# Side-chain swaps in an antibody Fv directed at a HicA family toxin

The starting design was an antibody Fv modelled against a bacterial HicA family toxin from a type II toxin-antitoxin system. All structures and binding effects described here were computed, and none was measured.

Target: MNLVYSCVLCIITHTNSADIIKRLKADGWYRLNTVGSHHQFKHPTKPGKVTVPHPKKDLPEPTLRSIMKQAGLK

Starting design: VH: QVQLQESGPGLVKPSETLSLTCAVSGYSISSRYYWGWIRQPPGKGLEWIGSIYPSGVTFYNPSLKSRVTISVDTSKNQFSLKLSSVTAADTAVYYCAGGYTPAYGFDNWGQGTLVTVSS VL: QSVLTQPPSVSAAPGQKVTISCSGSSSNIGYEDVSWYQQLPGTAPKKLIYDDNKRPSGIPDRFSGSKSGTSATLGITGLQTGDEADYYCGTTLLGGNYVFGGGTKLEIK

The predicted pose of the binder on its target:
């Protein structure tokens, strides 16, 4: 008797670029410049730059993970 | 509750340096806060002068940048403004203020201090 | 002249409502969050609205904020004589600098 675990349902968290930008700004990131549809952010005390494609209704999950990692956000 | 109080000379001669200090109480200035100076000439609007993070990173109004220095002294829980080469156009009420992040603006304001530039 | 344009004055009767506009551009209001400040006569400014439409603790809900495109709006309902003040919008610019609008005097008649 095989117990089948369903992994069909992946709850996709739909995160638009505007929501991520608001989260960055709440953490102290400010918009440095814009190159095409890419918005660059910098933080006064954190290293590096964070780039967000904007506007985007749904950010791909790998892109979201990269933004979060670069910003030091969980 | 966070309280801010400006101090410094109320009268400055032309060409000299305007120097003000903001004392912060009820909150550590080295915590997550964005500290700024704003001025208001009599009968006019608000003008942002500049801001500083406790790390020492500064942002200055481009129209004033060549004459402005903002600094922080975390051991005294204070931050300061120096504006060099003043003229009568620098006569204003000077406010210090604090906020969590630039995006949210300035939450806490001092009462303001009038600085008059007069020969 | 401020990069954020506000009407110099607005007026209304007690109990009415009023809106105060703040016009900018895609490089500021279009992408950045707006705050609103009230300055009662002879006092320091006080933040009324942040993040376009959020109220700090202690600000009554008759004050509201909204944004559409490159313009932001402060709404005040149930006007009281104590609301007579100067009102400023503010936002960040590219590079992390800040800017205030030119200010609007609200007269209660």

The prefixes H: and L: mark the binder's heavy and light chains, and unprefixed residues belong to the target. Numbering runs sequentially along each chain and follows no antibody scheme.

The light chain faced a basic patch spanning a helix and a strand. L:D33, L:D51 and L:D52 formed salt bridges with K22, and L:E32 with K25 and R31. L:Y31 lay against R31, H39 and H54, while L:L94 and L:G95 ran alongside the strand from R31 to N33. The heavy chain covered the end of the helix around A26, along with Y30 and the loop residue P44. Each mutant was compared with the working design, meaning the best one up to that point.

## 1. L:D33G and L:G96F

The binder was changed by L:D33G and L:G96F, and what followed for predicted binding was severe impairment. The mutant could not be placed reliably on the target. L:G33 lacked the carboxylate that had paired with K22, and L:F96 put a ring in CDR-L3 where glycine had only grazed Y30 and R31. Either could have been responsible, and neither was kept.

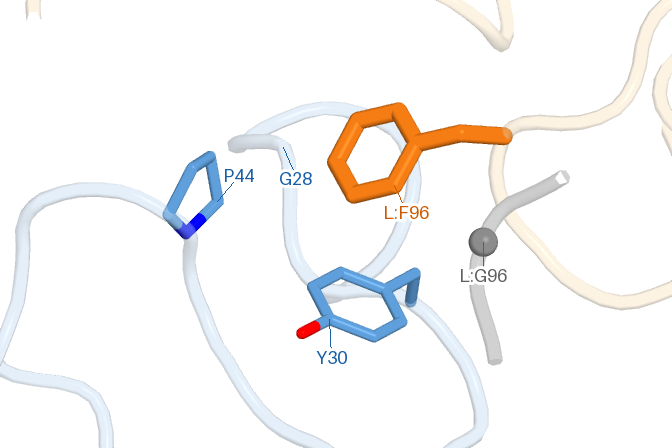
L:G96F near G28, Y30 and P44, with the old side chain in gray, the new one in orange and target residues in blue. Here and below, any dashes link polar atoms that lie close in one sampled model; the text counts only contacts that most of the models share.

## 2. L:E32Y and L:D51Y

Versus the working design, L:E32Y with L:D51Y was predicted to bind far worse. No dependable arrangement of the complex emerged. Both swaps replaced an acid with a bulky neutral ring, removing the charges that had met K25 and R31 in CDR-L1 and K22 in CDR-L2. Their separate effects could not be distinguished here, and the pair was dropped.

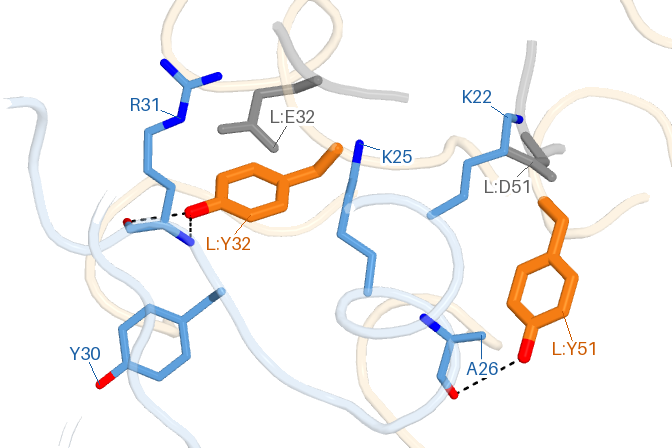
L:E32Y and L:D51Y with K22, K25, A26, Y30 and R31.

## 3. H:Y104S and L:G96F

The H:Y104S and L:G96F swaps seemed to hurt modelled binding badly. Again the binding mode was unresolved. Serine was probably too small to cover A26 as the CDR-H3 tyrosine had. L:G96F had now appeared in two heavy losses, which cast suspicion on its bulk without isolating it. The starting design was retained.

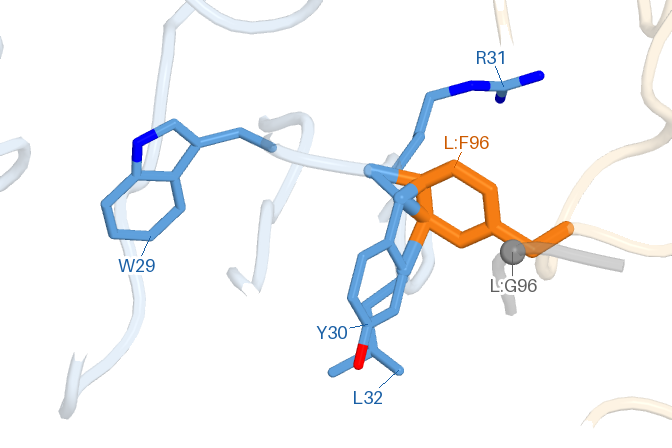
L:G96F beside W29, Y30, R31 and L32.

## 4. L:D33Y and L:G95V

The computed outcome of L:D33Y with L:G95V was a strongly destabilized complex. No trustworthy model of the contacts was obtained. Tyrosine could not reproduce the salt bridge from L:D33 to K22. Valine, being branched close to the backbone, may also have disfavored the conformation that let L:G95 hydrogen-bond to the R31 main chain. Both were discarded.

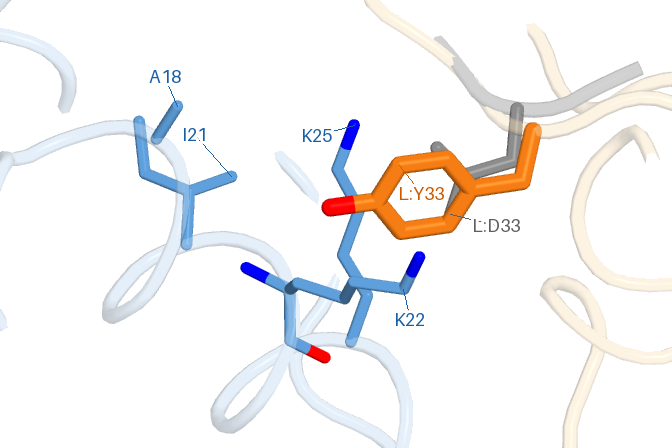
L:D33Y with A18, I21, K22 and K25.

## 5. H:F59Y and L:G95Y

The H:F59Y, L:G95Y mutant was expected to bind less tightly than the working design. H:Y59 stayed against Y30 and added a hydrogen bond to it. L:Y95 rested on L32 and N33, and its main-chain hydrogen bond moved from R31 to L32. The heavy chain gained contacts with Y30 and T45, while H:V57 left P44. These mostly added contacts did not explain the loss, although strain from replacing the glycine was possible. Neither swap was kept.

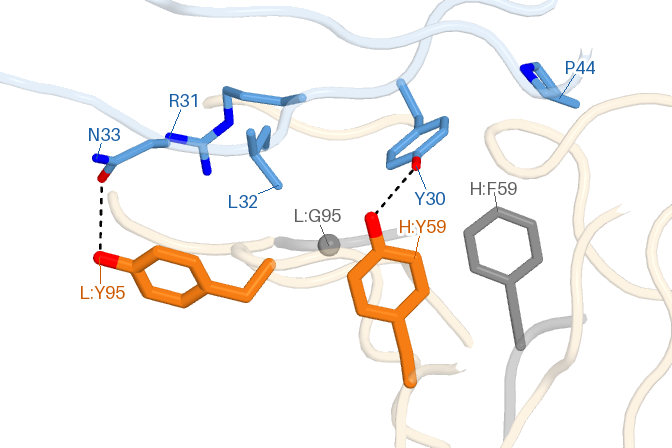
L:G95Y and H:F59Y with Y30, R31, L32, N33 and P44.

## 6. L:L94E

The L:L94E mutant gained predicted affinity. Leucine at this CDR-L3 position had offered only nonpolar contact with R31, L32 and N33. Glutamate still lay against R31 and N33, but also formed a salt bridge with R31 and hydrogen bonds to the side chain and backbone of T34. Neighboring L:G95 gained a main-chain hydrogen bond to L32. A carboxylate apparently suited this polar stretch of strand better than leucine did, and the mutant became the working design.

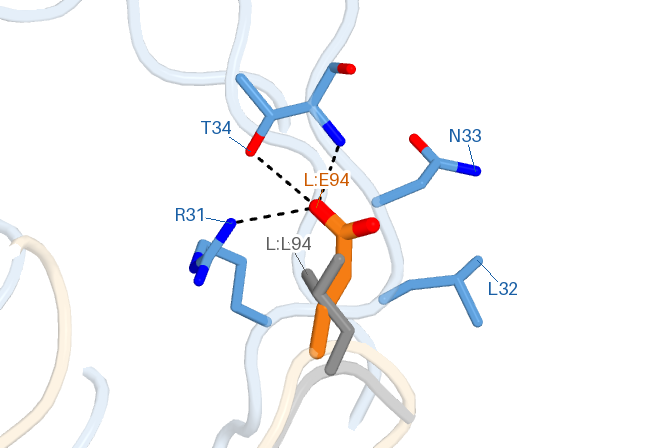
L:L94E alongside R31, L32, N33 and T34.

## 7. H:T101V and L:Y31I

The binder was changed by H:T101V and L:Y31I, and what followed for predicted binding was enhancement. In CDR-H3, valine gave up threonine's hydrogen bond to the K25 backbone and settled against G28, where the absence of a side chain leaves room for a nonpolar group. L:I31 preserved the tyrosine's backbone hydrogen bond to K25 and its contacts with R31, H39 and H54. Neither swap could be credited alone, and both were carried forward.

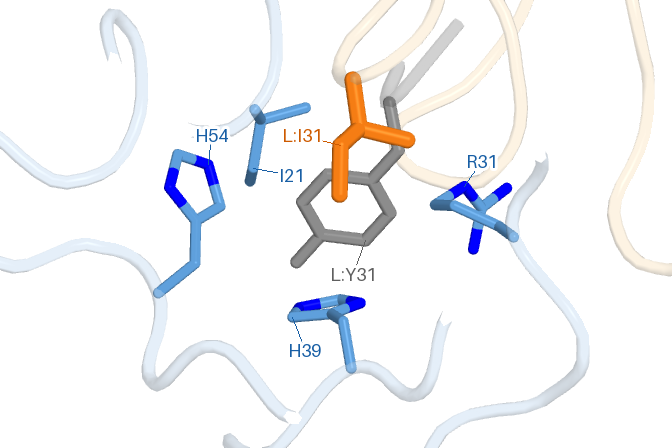
L:Y31I among I21, R31, H39 and H54.

## 8. L:L93N and L:E94K

Versus the working design, L:L93N with L:E94K was predicted to bind worse. Position L:93 only brushed R31 with either side chain. L:K94 touched just N33, having lost the salt bridge to R31 and the hydrogen bonds to T34, and L:E32 no longer lay closely against R31. Placing a positive charge near the arginine was the likelier cause, though it was not tested alone. The pair was dropped.

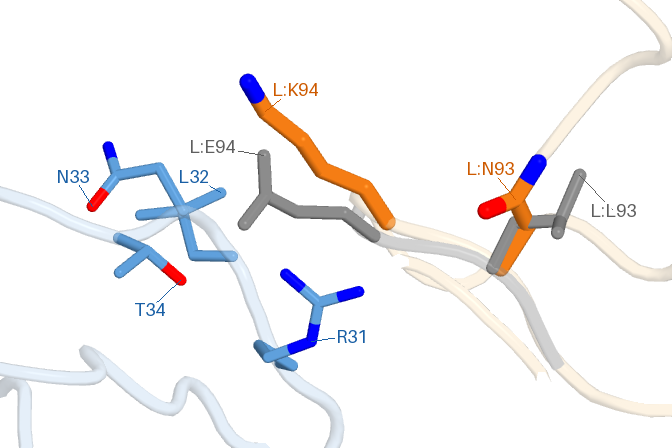
L:E94K and L:L93N with R31, L32, N33 and T34.

## 9. L:I31Y and L:E94I

The L:I31Y and L:E94I swaps seemed to hurt modelled binding. The restored tyrosine reached I21 and hydrogen-bonded to H39 but no longer touched H54. L:I94 made nonpolar contacts much like the original leucine, without glutamate's polar bonds, and L:E32 again loosened against R31. The mutant largely undid two earlier swaps at once, so the loss could not be assigned to either. The working design stood.

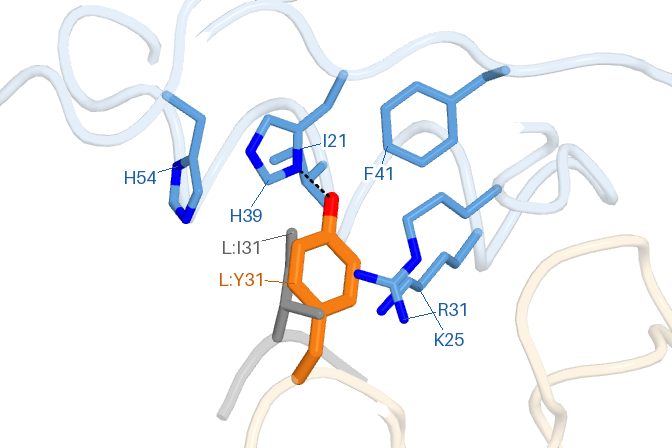
L:I31Y with I21, K25, R31, H39, F41 and H54.

## 10. L:S27G and L:E94V

The computed outcome of L:S27G with L:E94V was a complex of about unchanged stability. L:G27 lost the backbone hydrogen bond to R31, and L:V94 kept only nonpolar contact with R31 and N33. L:I31 left both histidines but made a backbone hydrogen bond to R31, while L:D33 gained a salt bridge to K25 and H:P102 met G28. These gains may have offset the losses, suggesting that L:E94 was not indispensable. The swaps were not adopted.

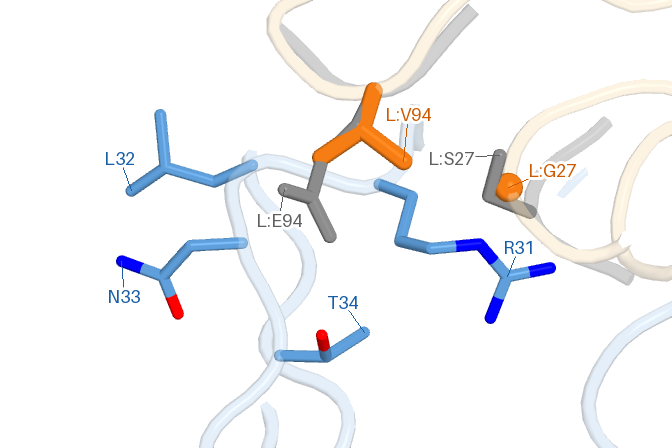
L:E94V and L:S27G with R31, L32, N33 and T34.

## 11. L:I31D and L:D52L

The L:I31D, L:D52L mutant was expected to bind less tightly than the working design. L:D31 formed salt bridges with K25 and R31, at the expense of the histidine contacts and the backbone hydrogen bond to K25. L:L52 made no lasting contact, and L:D33 turned from K22 to K25. K22 thus lost acidic partners and came close to the like-charged L:K54, which may have outweighed the new salt bridges. Neither swap was kept.

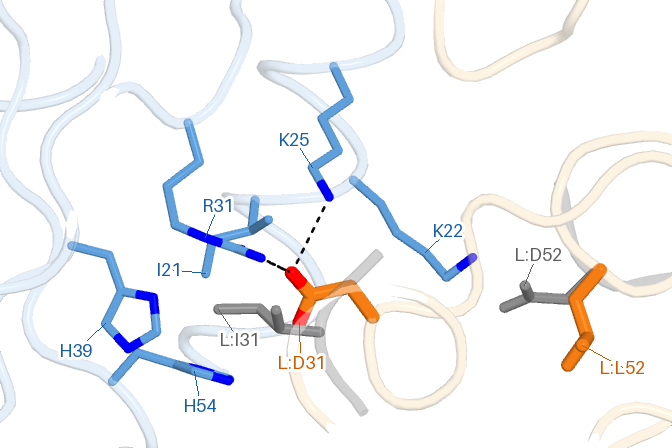
L:I31D and L:D52L with I21, K22, K25, R31, H39 and H54.

## 12. L:E32Y

The L:E32Y mutant lost a great deal of predicted affinity. This swap alone left the binder without a well-defined position on the target. Glutamate had bridged K25 on the helix and R31 on the strand, and a large neutral ring presumably could not substitute in charge or in fit. The result suggested that L:E32Y could account for the loss in mutant 2. L:E32 was retained.

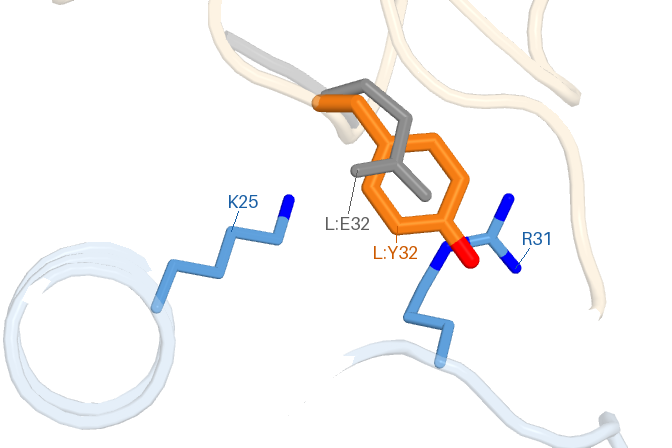
L:E32Y near K25 and R31, with the mutant laid onto the earlier design's pose.

## 13. H:V57I and L:G96S

The binder was changed by H:V57I and L:G96S, and what followed for predicted binding was impairment. H:I57 remained peripheral, skimming Y30 as well as P44. L:S96 touched Y30 more fully than glycine had, but L:E32 loosened against R31 and L:K67 approached the like-charged K22. As with phenylalanine, a side chain at L:96 may have disturbed the loop, though this swap was also paired. Both were dropped.

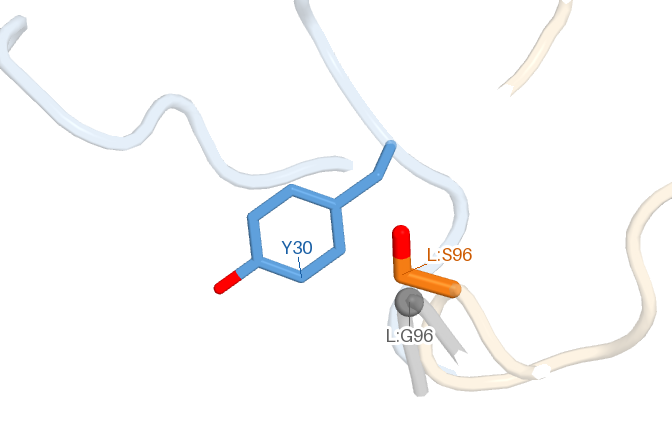
L:G96S next to Y30.

## 14. H:Y53I and L:D51S

Versus the working design, H:Y53I with L:D51S was predicted to bind better. Isoleucine in CDR-H2 kept the contact with P44, and H:Y33 and H:P102 newly met P44 and Y30, respectively. The smaller side chain may have let the heavy chain sit closer. L:S51 replaced a salt bridge to K22 with a hydrogen bond, perhaps affordable because L:D33 and L:D52 still supplied charge. The contributions were not separated, and both swaps were carried forward.

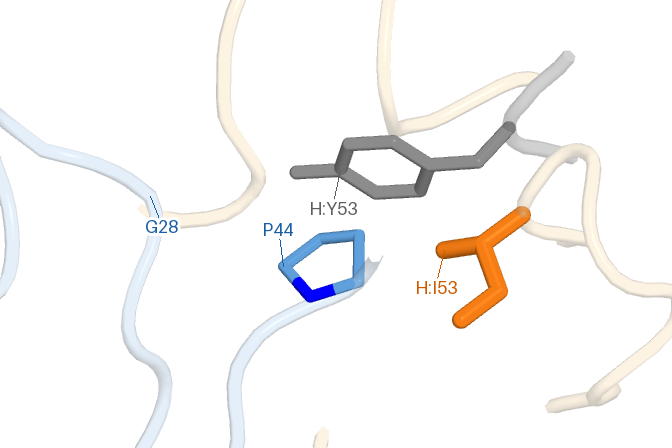
H:Y53I near G28 and P44.

## 15. L:I31R

The L:I31R swap seemed to do little or nothing to modelled binding. Arginine kept the backbone hydrogen bond to K25 and added one to the target's R31. It also brought like charges together and left H39 and H54, while L:E94 lost its hold on R31. The contacts did not fully explain this tolerance, and L:I31 was retained.

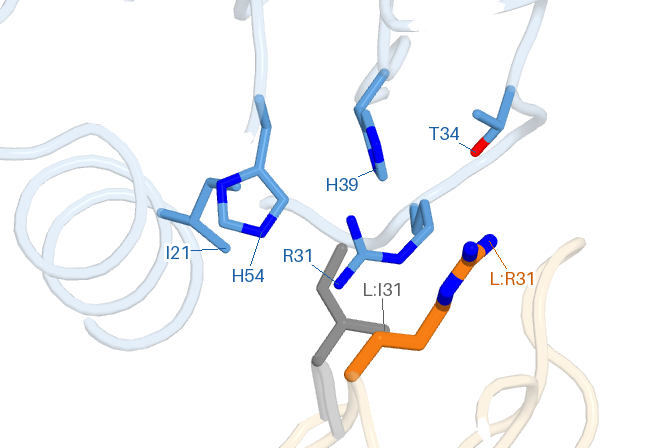
L:I31R with I21, R31, T34, H39 and H54.

## Final design and the target's preferences

Mutant 14 was the best design overall, carrying H:Y53I, H:T101V, L:Y31I, L:D51S and L:L94E. It was predicted to bind far better than the starting design, with a confidently modelled interface.

Final design: VH: QVQLQESGPGLVKPSETLSLTCAVSGYSISSRYYWGWIRQPPGKGLEWIGSIIPSGVTFYNPSLKSRVTISVDTSKNQFSLKLSSVTAADTAVYYCAGGYVPAYGFDNWGQGTLVTVSS VL: QSVLTQPPSVSAAPGQKVTISCSGSSSNIGIEDVSWYQQLPGTAPKKLIYSDNKRPSGIPDRFSGSKSGTSATLGITGLQTGDEADYYCGTTLEGGNYVFGGGTKLEIK

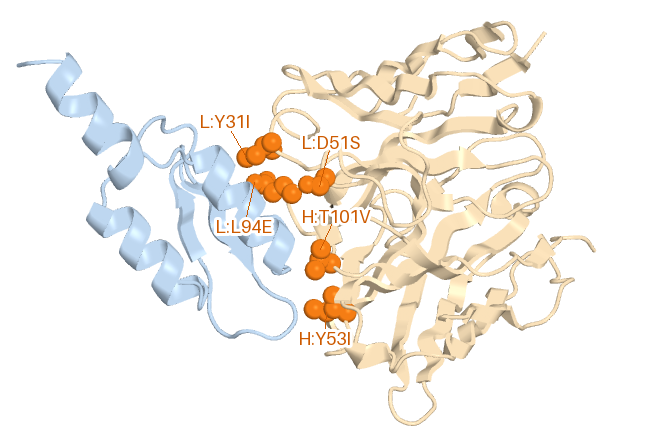
The whole final complex, with the target in pale blue, the binder in pale orange and side chains that differ from the start as orange spheres.

The predictions favored acidic light-chain residues facing K22, K25 and R31. The clearest evidence was for L:E32, between K25 and R31, and for glutamate over leucine at L:94, beside R31 and T34, although valine there was tolerated alongside L:S27G. Around K22, the favored arrangement was aspartate at L:33 and L:52 with a small polar residue at L:51. Position L:31 accepted either isoleucine or arginine, both of which kept its backbone hydrogen bond to K25.

On the heavy chain, the predictions favored compact nonpolar side chains at H:53 and H:101, against P44 and G28, with aromatic rings retained at H:59 and H:104, against Y30 and A26. They argued most directly against tyrosine at L:32. On the weaker evidence of paired swaps, they also disfavored lysine at L:94, removing the acids at L:33 or L:52, and adding side chains at L:G95 or L:G96.